The target is a DUF2188 domain-containing protein from Ureaplasma.

Target sequence: MATVAKKSTTKTQSTEKAAPKPTYYLSPYGDKGWKIMKRGGVRVTKVFKTKKEALEYSKTLCKNQEAVIFIQRKDGSFQDVKNYRDE

Starting minibinder sequence: SARNDRVIGEAFYEYLEEQIAAQGASSEAEIKAIIRRMKSQMSPRKNRLLRDGLRRESPELFRIFLLAQ

Predicted complex (target, then binder):
Amino acid sequence: MATVAKKSTTKTQSTEKAAPKPTYYLSPYGDKGWKIMKRGGVRVTKVFKTKKEALEYSKTLCKNQEAVIFIQRKDGSFQDVKNYRDE
Amino acid sequence: SARNDRVIGEAFYEYLEEQIAAQGASSEAEIKAIIRRMKSQMSPRKNRLLRDGLRRESPELFRIFLLAQ
């Protein structure tokens, strides 16, 4: 609303610092597959036939980028979150 | 660790906002239902991480979290 807009209007444009460390989502893809996608991205980072393969890839990806990754179940519900941002 | 917990809490807030957007939820009742479902699928520890993340990042979502039993 107008009061909220005032809060958001004053500071939102302010910062252009080093890119924040990324967050990824590991989620179902199609009938049988899995995808890894960066939050805010428009393109799938990679697709896998099995969740095991996706999880193995995600470890390396997220360690290298100090990322957080959310992991979904086959039905799309939340399963787990892993944080590689700090240490 | 406490730092790890804070990072996860902030990420939970962002994740919840994405889930609200993806489901097209706009009413408090719709948002409450999303939060209730998430809470039912999470351990007590993860529930606390979500709660604390919302408390820090969004008073509005934190209020709804408290109402979602």
């Amino acid at each position: 609303m107008a009061t909220v807009a005032k809060k958001s209007t004053t500071k939102t444009q302010s910062t252009e610092k080093a890119a924040p460390k990324p967050t990824y989502y590991l989620s179902p893809y199609g009938d049988k597959g899995w995808k890894i996608m960066k939050r805010g991205g428009v393109r799938v980072t990679k697709v896998f036939k099995t969740k095991k393969e996706a999880l193995e890839y995600s470890k390396t990806l997220c360690k290298n980028q100090e990322a957080v990754i959310f992991i979904q179940r086959k039905d799309g519900s939340f399963q787990d979150v892993k944080n590689y941002r700090d240490e | 660790s406490a730092r790890n917990d804070r990072v996860i809490g902030e990420a939970f807030y962002e994740y919840l906002e994405e889930q609200i957007a993806a489901q097209g939820a706009s009413s408090e009742a719709e948002i409450k239902a999303i939060i209730r479902r998430m809470k039912s699928q999470m351990s007590p520890r993860k529930n606390r991480l979500l709660r604390d993340g919302l408390r820090r990042e969004s008073p509005e979502l934190f209020r709804i979290f408290l109402l979602a039993q």

None of these binders has been made or assayed; all structures and effects on binding are computed predictions.

## Mutant 1: E14K

If E14K is introduced, the running best, here the starting design, is predicted to remain the better binder. Glu14, on binder helix 1, rests against the target's Arg39 and forms a salt bridge with it. Lysine reverses the charge, probably turning attraction into repulsion, and the mutant cannot be placed reliably on the target.

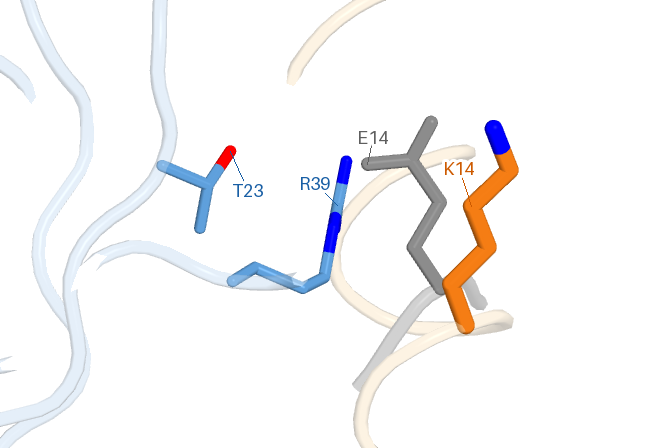
E14K beside target Thr23 and Arg39, with the old side chain in gray, the new one in orange and target residues in blue. These views use one predicted model apiece and draw its polar contacts as dashes; the text goes by what most predictions agree on, which may be fewer bonds.

## Mutant 2: V7A

With V7A, the modelled binder falls far short of the running best. Val7 on helix 1 lies against target Arg85, whereas the alanine mutant has no well-defined binding mode. Valine's branched side chain may cover the nonpolar stem of the arginine, which a lone methyl group would struggle to reach.

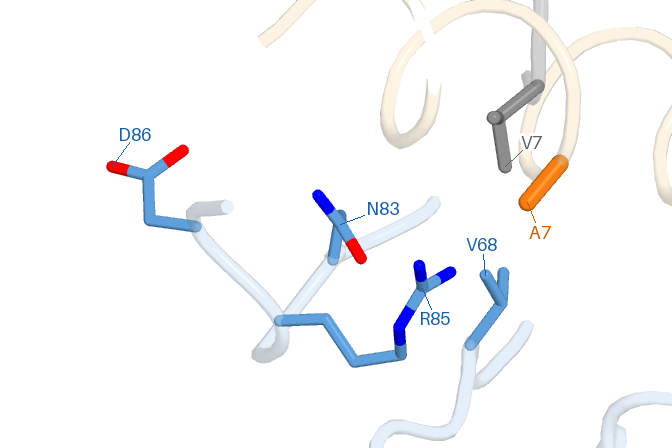
V7A with target Val68, Asn83, Arg85 and Asp86.

## Mutant 3: N4L

The binder bearing N4L is predicted to underperform the running best. Asn4, early in helix 1, touches target Asn83 and hydrogen-bonds to it. Leucine is similar in size but has no amide, so the loss of that bond plausibly explains the mutant's uncertain placement.

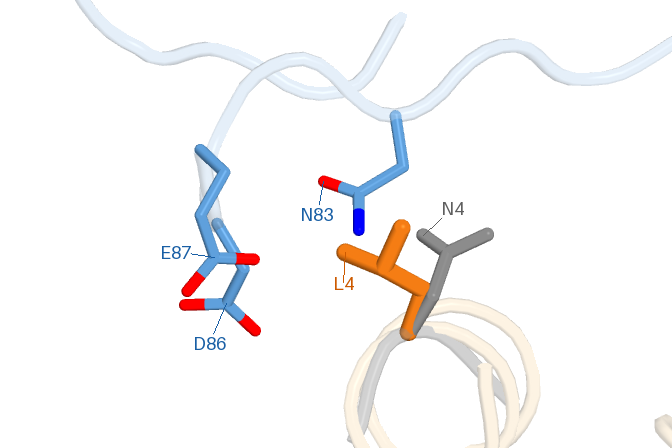
N4L superimposed on the earlier pose, with target Asn83, Asp86 and Glu87.

## Mutant 4: A11Y

Consider A11Y, which is expected to weaken binding greatly. Ala11 on helix 1 sits against the ring of target Phe70, and no convincing complex emerges with tyrosine. The helix probably approaches too closely here to accommodate a large side chain.

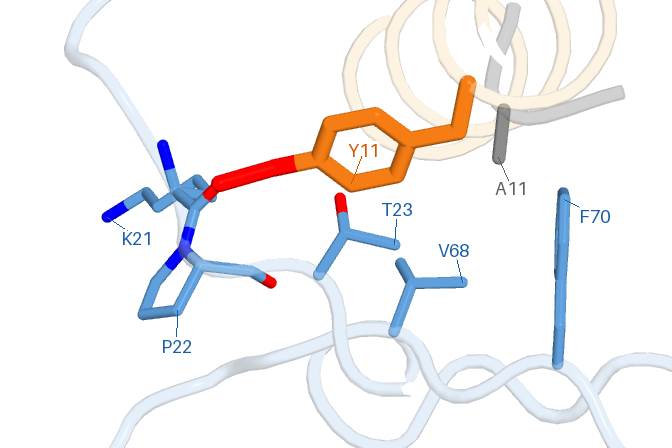
A11Y with target Thr23, Val68 and Phe70.

## Mutant 5: R3K

If R3K is tested, it is expected to come out level with the running best. Arg3 on helix 1 only grazes target Glu87, and Lys3 finds no lasting partner. Binder Lys46 also loses its contact with target Phe78, at no evident cost. Exchanging one positive residue for another seems tolerable at so peripheral a site, but the mutation is not kept.

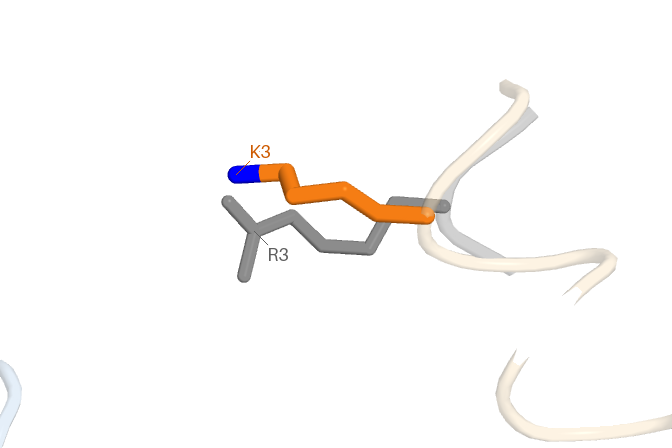
R3K, with the earlier binder superimposed on the new pose and no target residue near enough to draw.

## Mutant 6: R3N/V7L

If R3N/V7L goes ahead, the running best is predicted to be much the better binder. The pair replaces Arg3, which brushes target Glu87, and Val7, which meets target Arg85, leaving the bound arrangement unresolved. Together with V7A, this hints that position 7 needs the shape of valine, although the lost charge at position 3 may also matter.

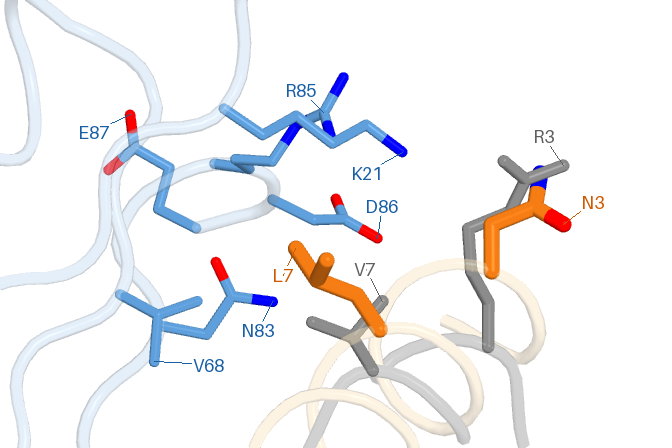
R3N/V7L with target Val68, Asn83, Arg85 and Glu87.

## Mutant 7: A11W

Assessed computationally, A11W performs far below the running best. Tryptophan puts the largest side chain where a methyl group meets target Phe70, and no dependable pose results. As with tyrosine, crowding is the likely cause.

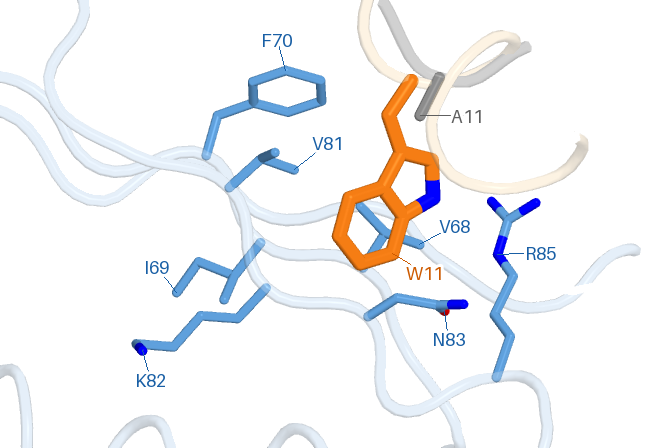
A11W superimposed on the earlier pose, with target Val68, Phe70, Val81 and Asn83.

## Mutant 8: A11D

The binder bearing A11D is predicted to trail the running best by a wide margin. Aspartate is much smaller than the aromatic residues, yet it too yields no credible complex. Burying a carboxylate against target Phe70 would be costly, which suggests that position 11 needs to be nonpolar as well as small.

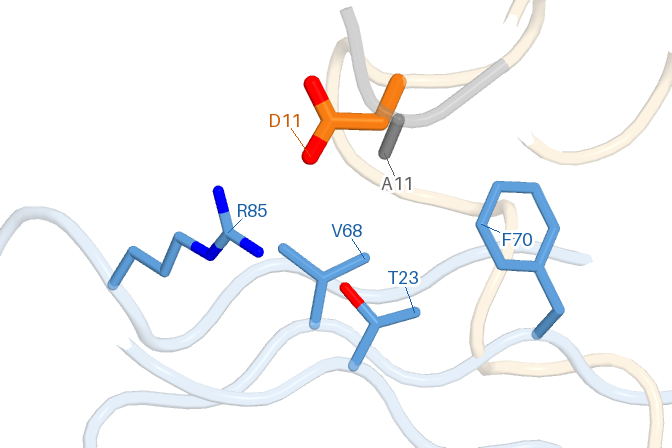
A11D superimposed on the earlier pose, with target Thr23, Val68, Phe70 and Arg85.

## Mutant 9: E14K/K46R

Consider E14K/K46R, which is predicted to worsen binding. Besides the charge reversal opposite target Arg39, it alters Lys46 on helix 3, which lies against target Phe78 and Val81 and pairs with target Asp80. Arginine could in principle keep that salt bridge, but the pose is too uncertain to tell. Since E14K alone fares similarly, K46R offers no evident rescue.

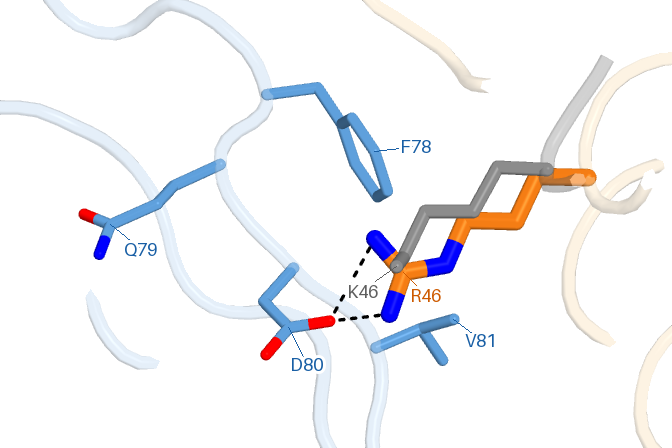
K46R with target Phe78, Gln79, Asp80 and Val81.

## Mutant 10: F12Y/Q41E

If tested, F12Y/Q41E is expected to finish far behind the running best. Phe12 on helix 1 occupies a hydrophobic patch formed by target Phe70, Phe78 and Val81, while Gln41 on helix 2 skims target Arg73, Ser77 and Phe78. The mutant has no clear binding mode. A hydroxyl in the patch or a new charge beside it could be responsible; the two cannot be separated.

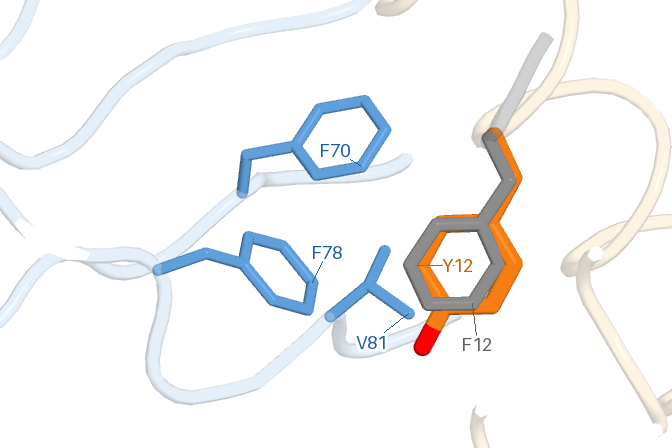
F12Y with target Phe70, Phe78 and Val81.

## Mutant 11: E18K

If E18K is made, the running best is predicted to stay far superior. Glu18 on helix 1 contacts target Tyr25 and Arg39, and with lysine the binder's position becomes doubtful. As at position 14, a positive charge near that arginine is probably repelled.

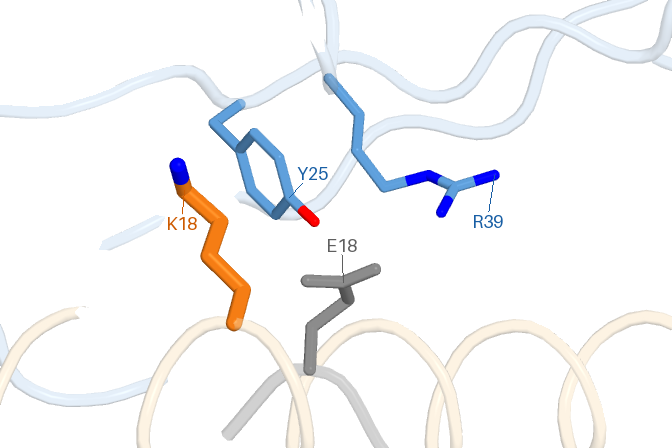
E18K with target Tyr25 and Arg39.

## Mutant 12: Y15D/E18K

With Y15D/E18K, the modelled binder greatly underperforms the running best. Tyr15 on helix 1 nestles among target Tyr25, Phe70 and Phe78 and hydrogen-bonds to target Gln72. Aspartate removes its ring, and no reliable complex is found. Because E18K is already very damaging alone, the share due to Y15D is unknown.

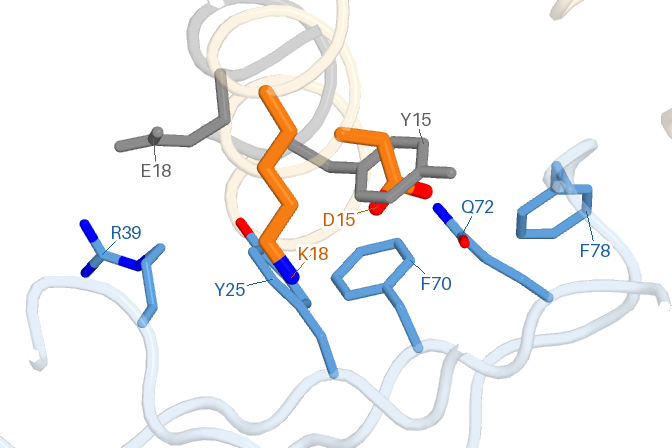
Y15D/E18K superimposed on the earlier pose, with target Tyr25, Arg39, Phe70, Gln72 and Phe78.

## Mutant 13: A11K/E14D

The binder bearing A11K/E14D is predicted to be much weaker than the running best. A long, charged side chain replaces the alanine facing target Phe70, and the acid paired with target Arg39 is shortened. The new contacts cannot be assigned with confidence. Earlier results at position 11 make lysine the likelier cause, though E14D may contribute.

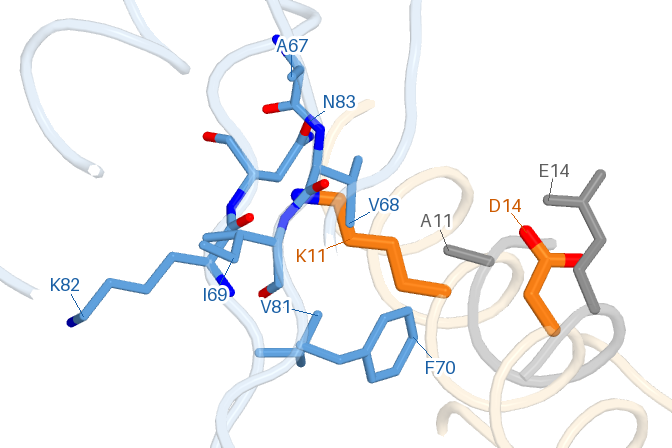
A11K/E14D superimposed on the earlier pose, with target Val68, Phe70, Val81 and Asn83.

## Mutant 14: Y15E

Consider Y15E, which is expected to impair binding severely. Here Tyr15 is replaced alone, and that suffices to leave the pose undefined. Glutamate might accept a hydrogen bond from target Gln72, but it probably cannot stand in for a ring among the target's aromatic residues.

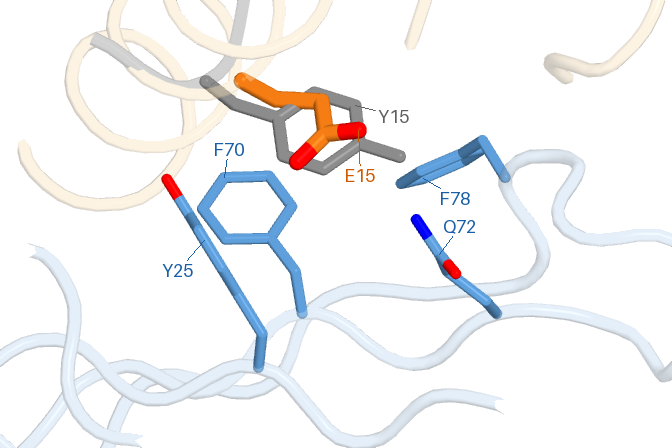
Y15E superimposed on the earlier pose, with target Tyr25, Phe70, Gln72 and Phe78.

## Mutant 15: K46Y

If K46Y is tested, it is predicted to come out far ahead of the running best. Lys46 on helix 3 forms a salt bridge with target Asp80. Tyr46 instead hydrogen-bonds to that residue and to the backbone of target Val81, and lies against both. A rigid ring tipped with a hydroxyl may suit this target strand better than a flexible lysine does.

Elsewhere, binder Ile8 shifts from target Asn83 to Val81, the backbone of binder Ala11 hydrogen-bonds to target Arg39, and binder Gln41 settles against target Ser77. Binder Glu14 and Tyr15 lose their packing with target Arg39 and Phe70, respectively. K46Y is carried forward in the new running best.

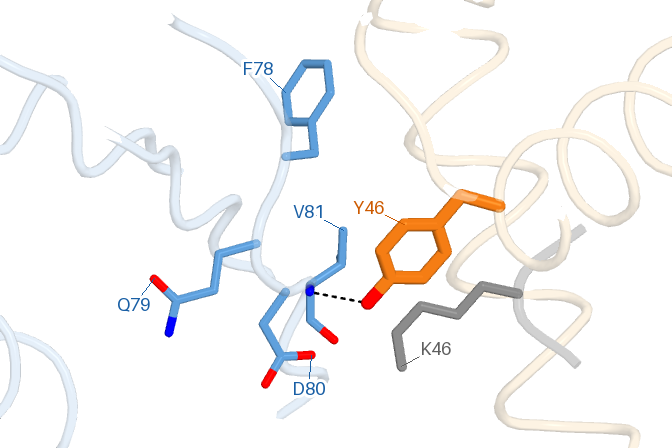
K46Y with target Phe78, Gln79, Asp80 and Val81.

## Mutant 16: F12L/E18D

If F12L/E18D is added, the running best is predicted to be outperformed by a large margin. Whereas Phe12 reaches target Phe70, Phe78 and Val81, Leu12 keeps only Phe78. Asp18 preserves what Glu18 does in the K46Y design, hydrogen-bonding to target Tyr25 and forming a salt bridge with target Arg39.

Binder Glu14 again rests against target Arg39, and binder Tyr15 recovers its contact with target Phe70 and its hydrogen bond to target Gln72. In exchange, binder Ile8 loosens from target Val81, and the backbones of binder Ala11 and Gln41 lose hydrogen bonds to target Arg39 and Phe78. The smaller side chains may let helix 1 seat better, but neither mutation can be credited alone. Both join K46Y in the running best.

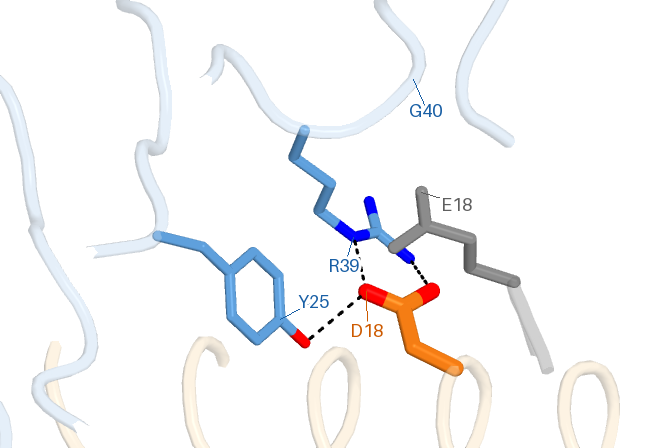
E18D with target Tyr25, Arg39 and Gly40.

## Mutant 17: L12N/Y46F

With L12N/Y46F, computed binding drops far below that of the running best. Asparagine makes the residue facing target Phe78 polar, while phenylalanine lacks the hydroxyl for hydrogen bonding to target Asp80 and the Val81 backbone. Either change could explain why no trustworthy pose remains.

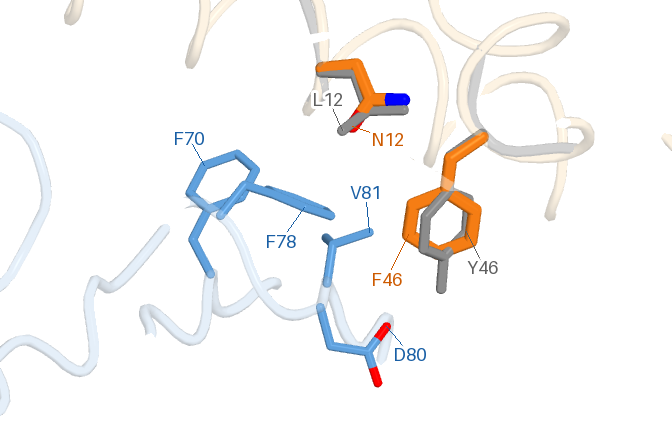
L12N/Y46F superimposed on the earlier pose, with target Phe70, Phe78, Asp80 and Val81.

## Mutant 18: I8F/M42N

The binder bearing I8F/M42N is predicted to fare much worse than the running best. Ile8 on helix 1 lightly touches target Val81 and Asn83, and Met42, in a binder loop, leans on target Phe78. The mutant's placement is uncertain: phenylalanine may crowd the interface, asparagine may forfeit hydrophobic contact, or both.

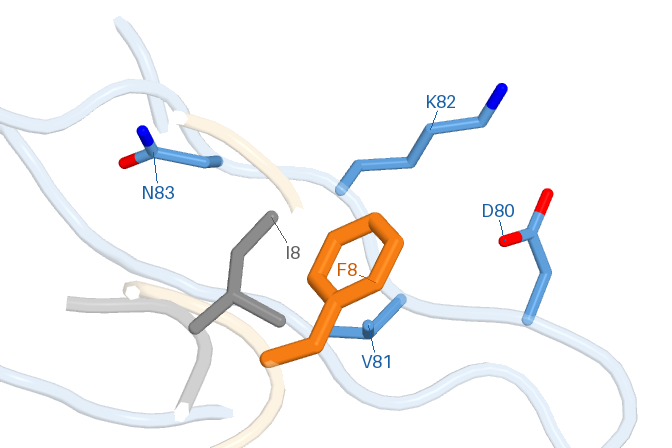
I8F with target Asp80, Val81, Lys82 and Asn83.

## Mutant 19: E17Q

Consider E17Q, which is expected to leave binding about the same. Glu17 on helix 1 makes only glancing contact with target Arg39, as does Gln17. This charge therefore appears dispensable, but removing it brings no clear gain and the mutation is not kept.

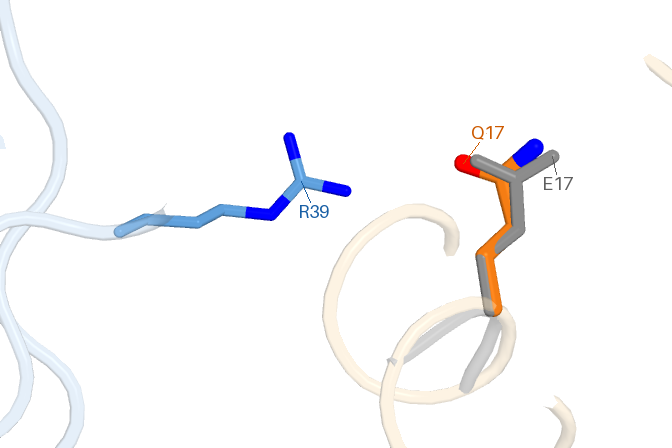
E17Q with target Arg39.

## The final design

The best design overall is mutant 16, which carries F12L/E18D/K46Y and is predicted to bind far better than the starting design, with a confidently modelled interface.

Final sequence: SARNDRVIGEALYEYLEDQIAAQGASSEAEIKAIIRRMKSQMSPRYNRLLRDGLRRESPELFRIFLLAQ

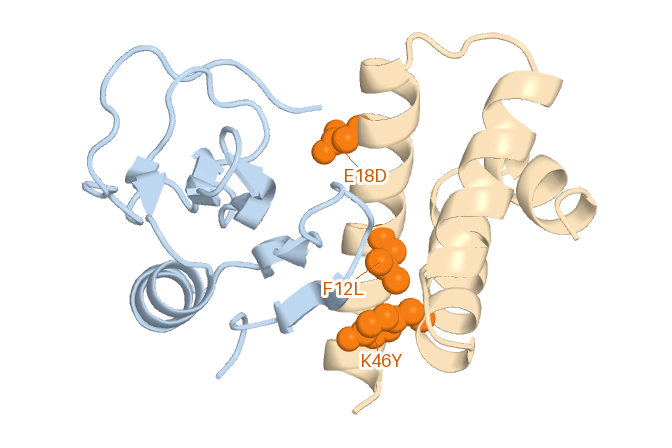
The final complex, with the target in pale blue, the binder in pale orange and the side chains changed by F12L/E18D/K46Y as orange spheres.

The predictions favor a binder that fits closely over the target's aromatic residues Tyr25, Phe70 and Phe78. On the binder, this calls for a small, nonpolar Ala11, a hydrophobic residue such as leucine at position 12, and Tyr15, which contacts those rings and hydrogen-bonds to target Gln72. Binder Gln41, Met42 and Tyr46 also surround target Phe78, and tyrosine is strongly preferred to lysine at position 46, where it hydrogen-bonds to target Asp80 and the Val81 backbone.

Around this core, the predictions favor acidic residues at binder positions 14 and 18, facing target Arg39. They also favor a hydrogen-bonding Asn4 and a branched Val7, both of which meet target Asn83 in the final model. Binder positions 3 and 17 tolerate the conservative changes tried, although Arg3 forms a salt bridge with target Asp86 in the final design and may matter more there. The changes to avoid in the binder are bulk or charge at position 11, positive charge at 14 or 18, an acid in place of Tyr15, a smaller residue at 7 and loss of the amide at 4.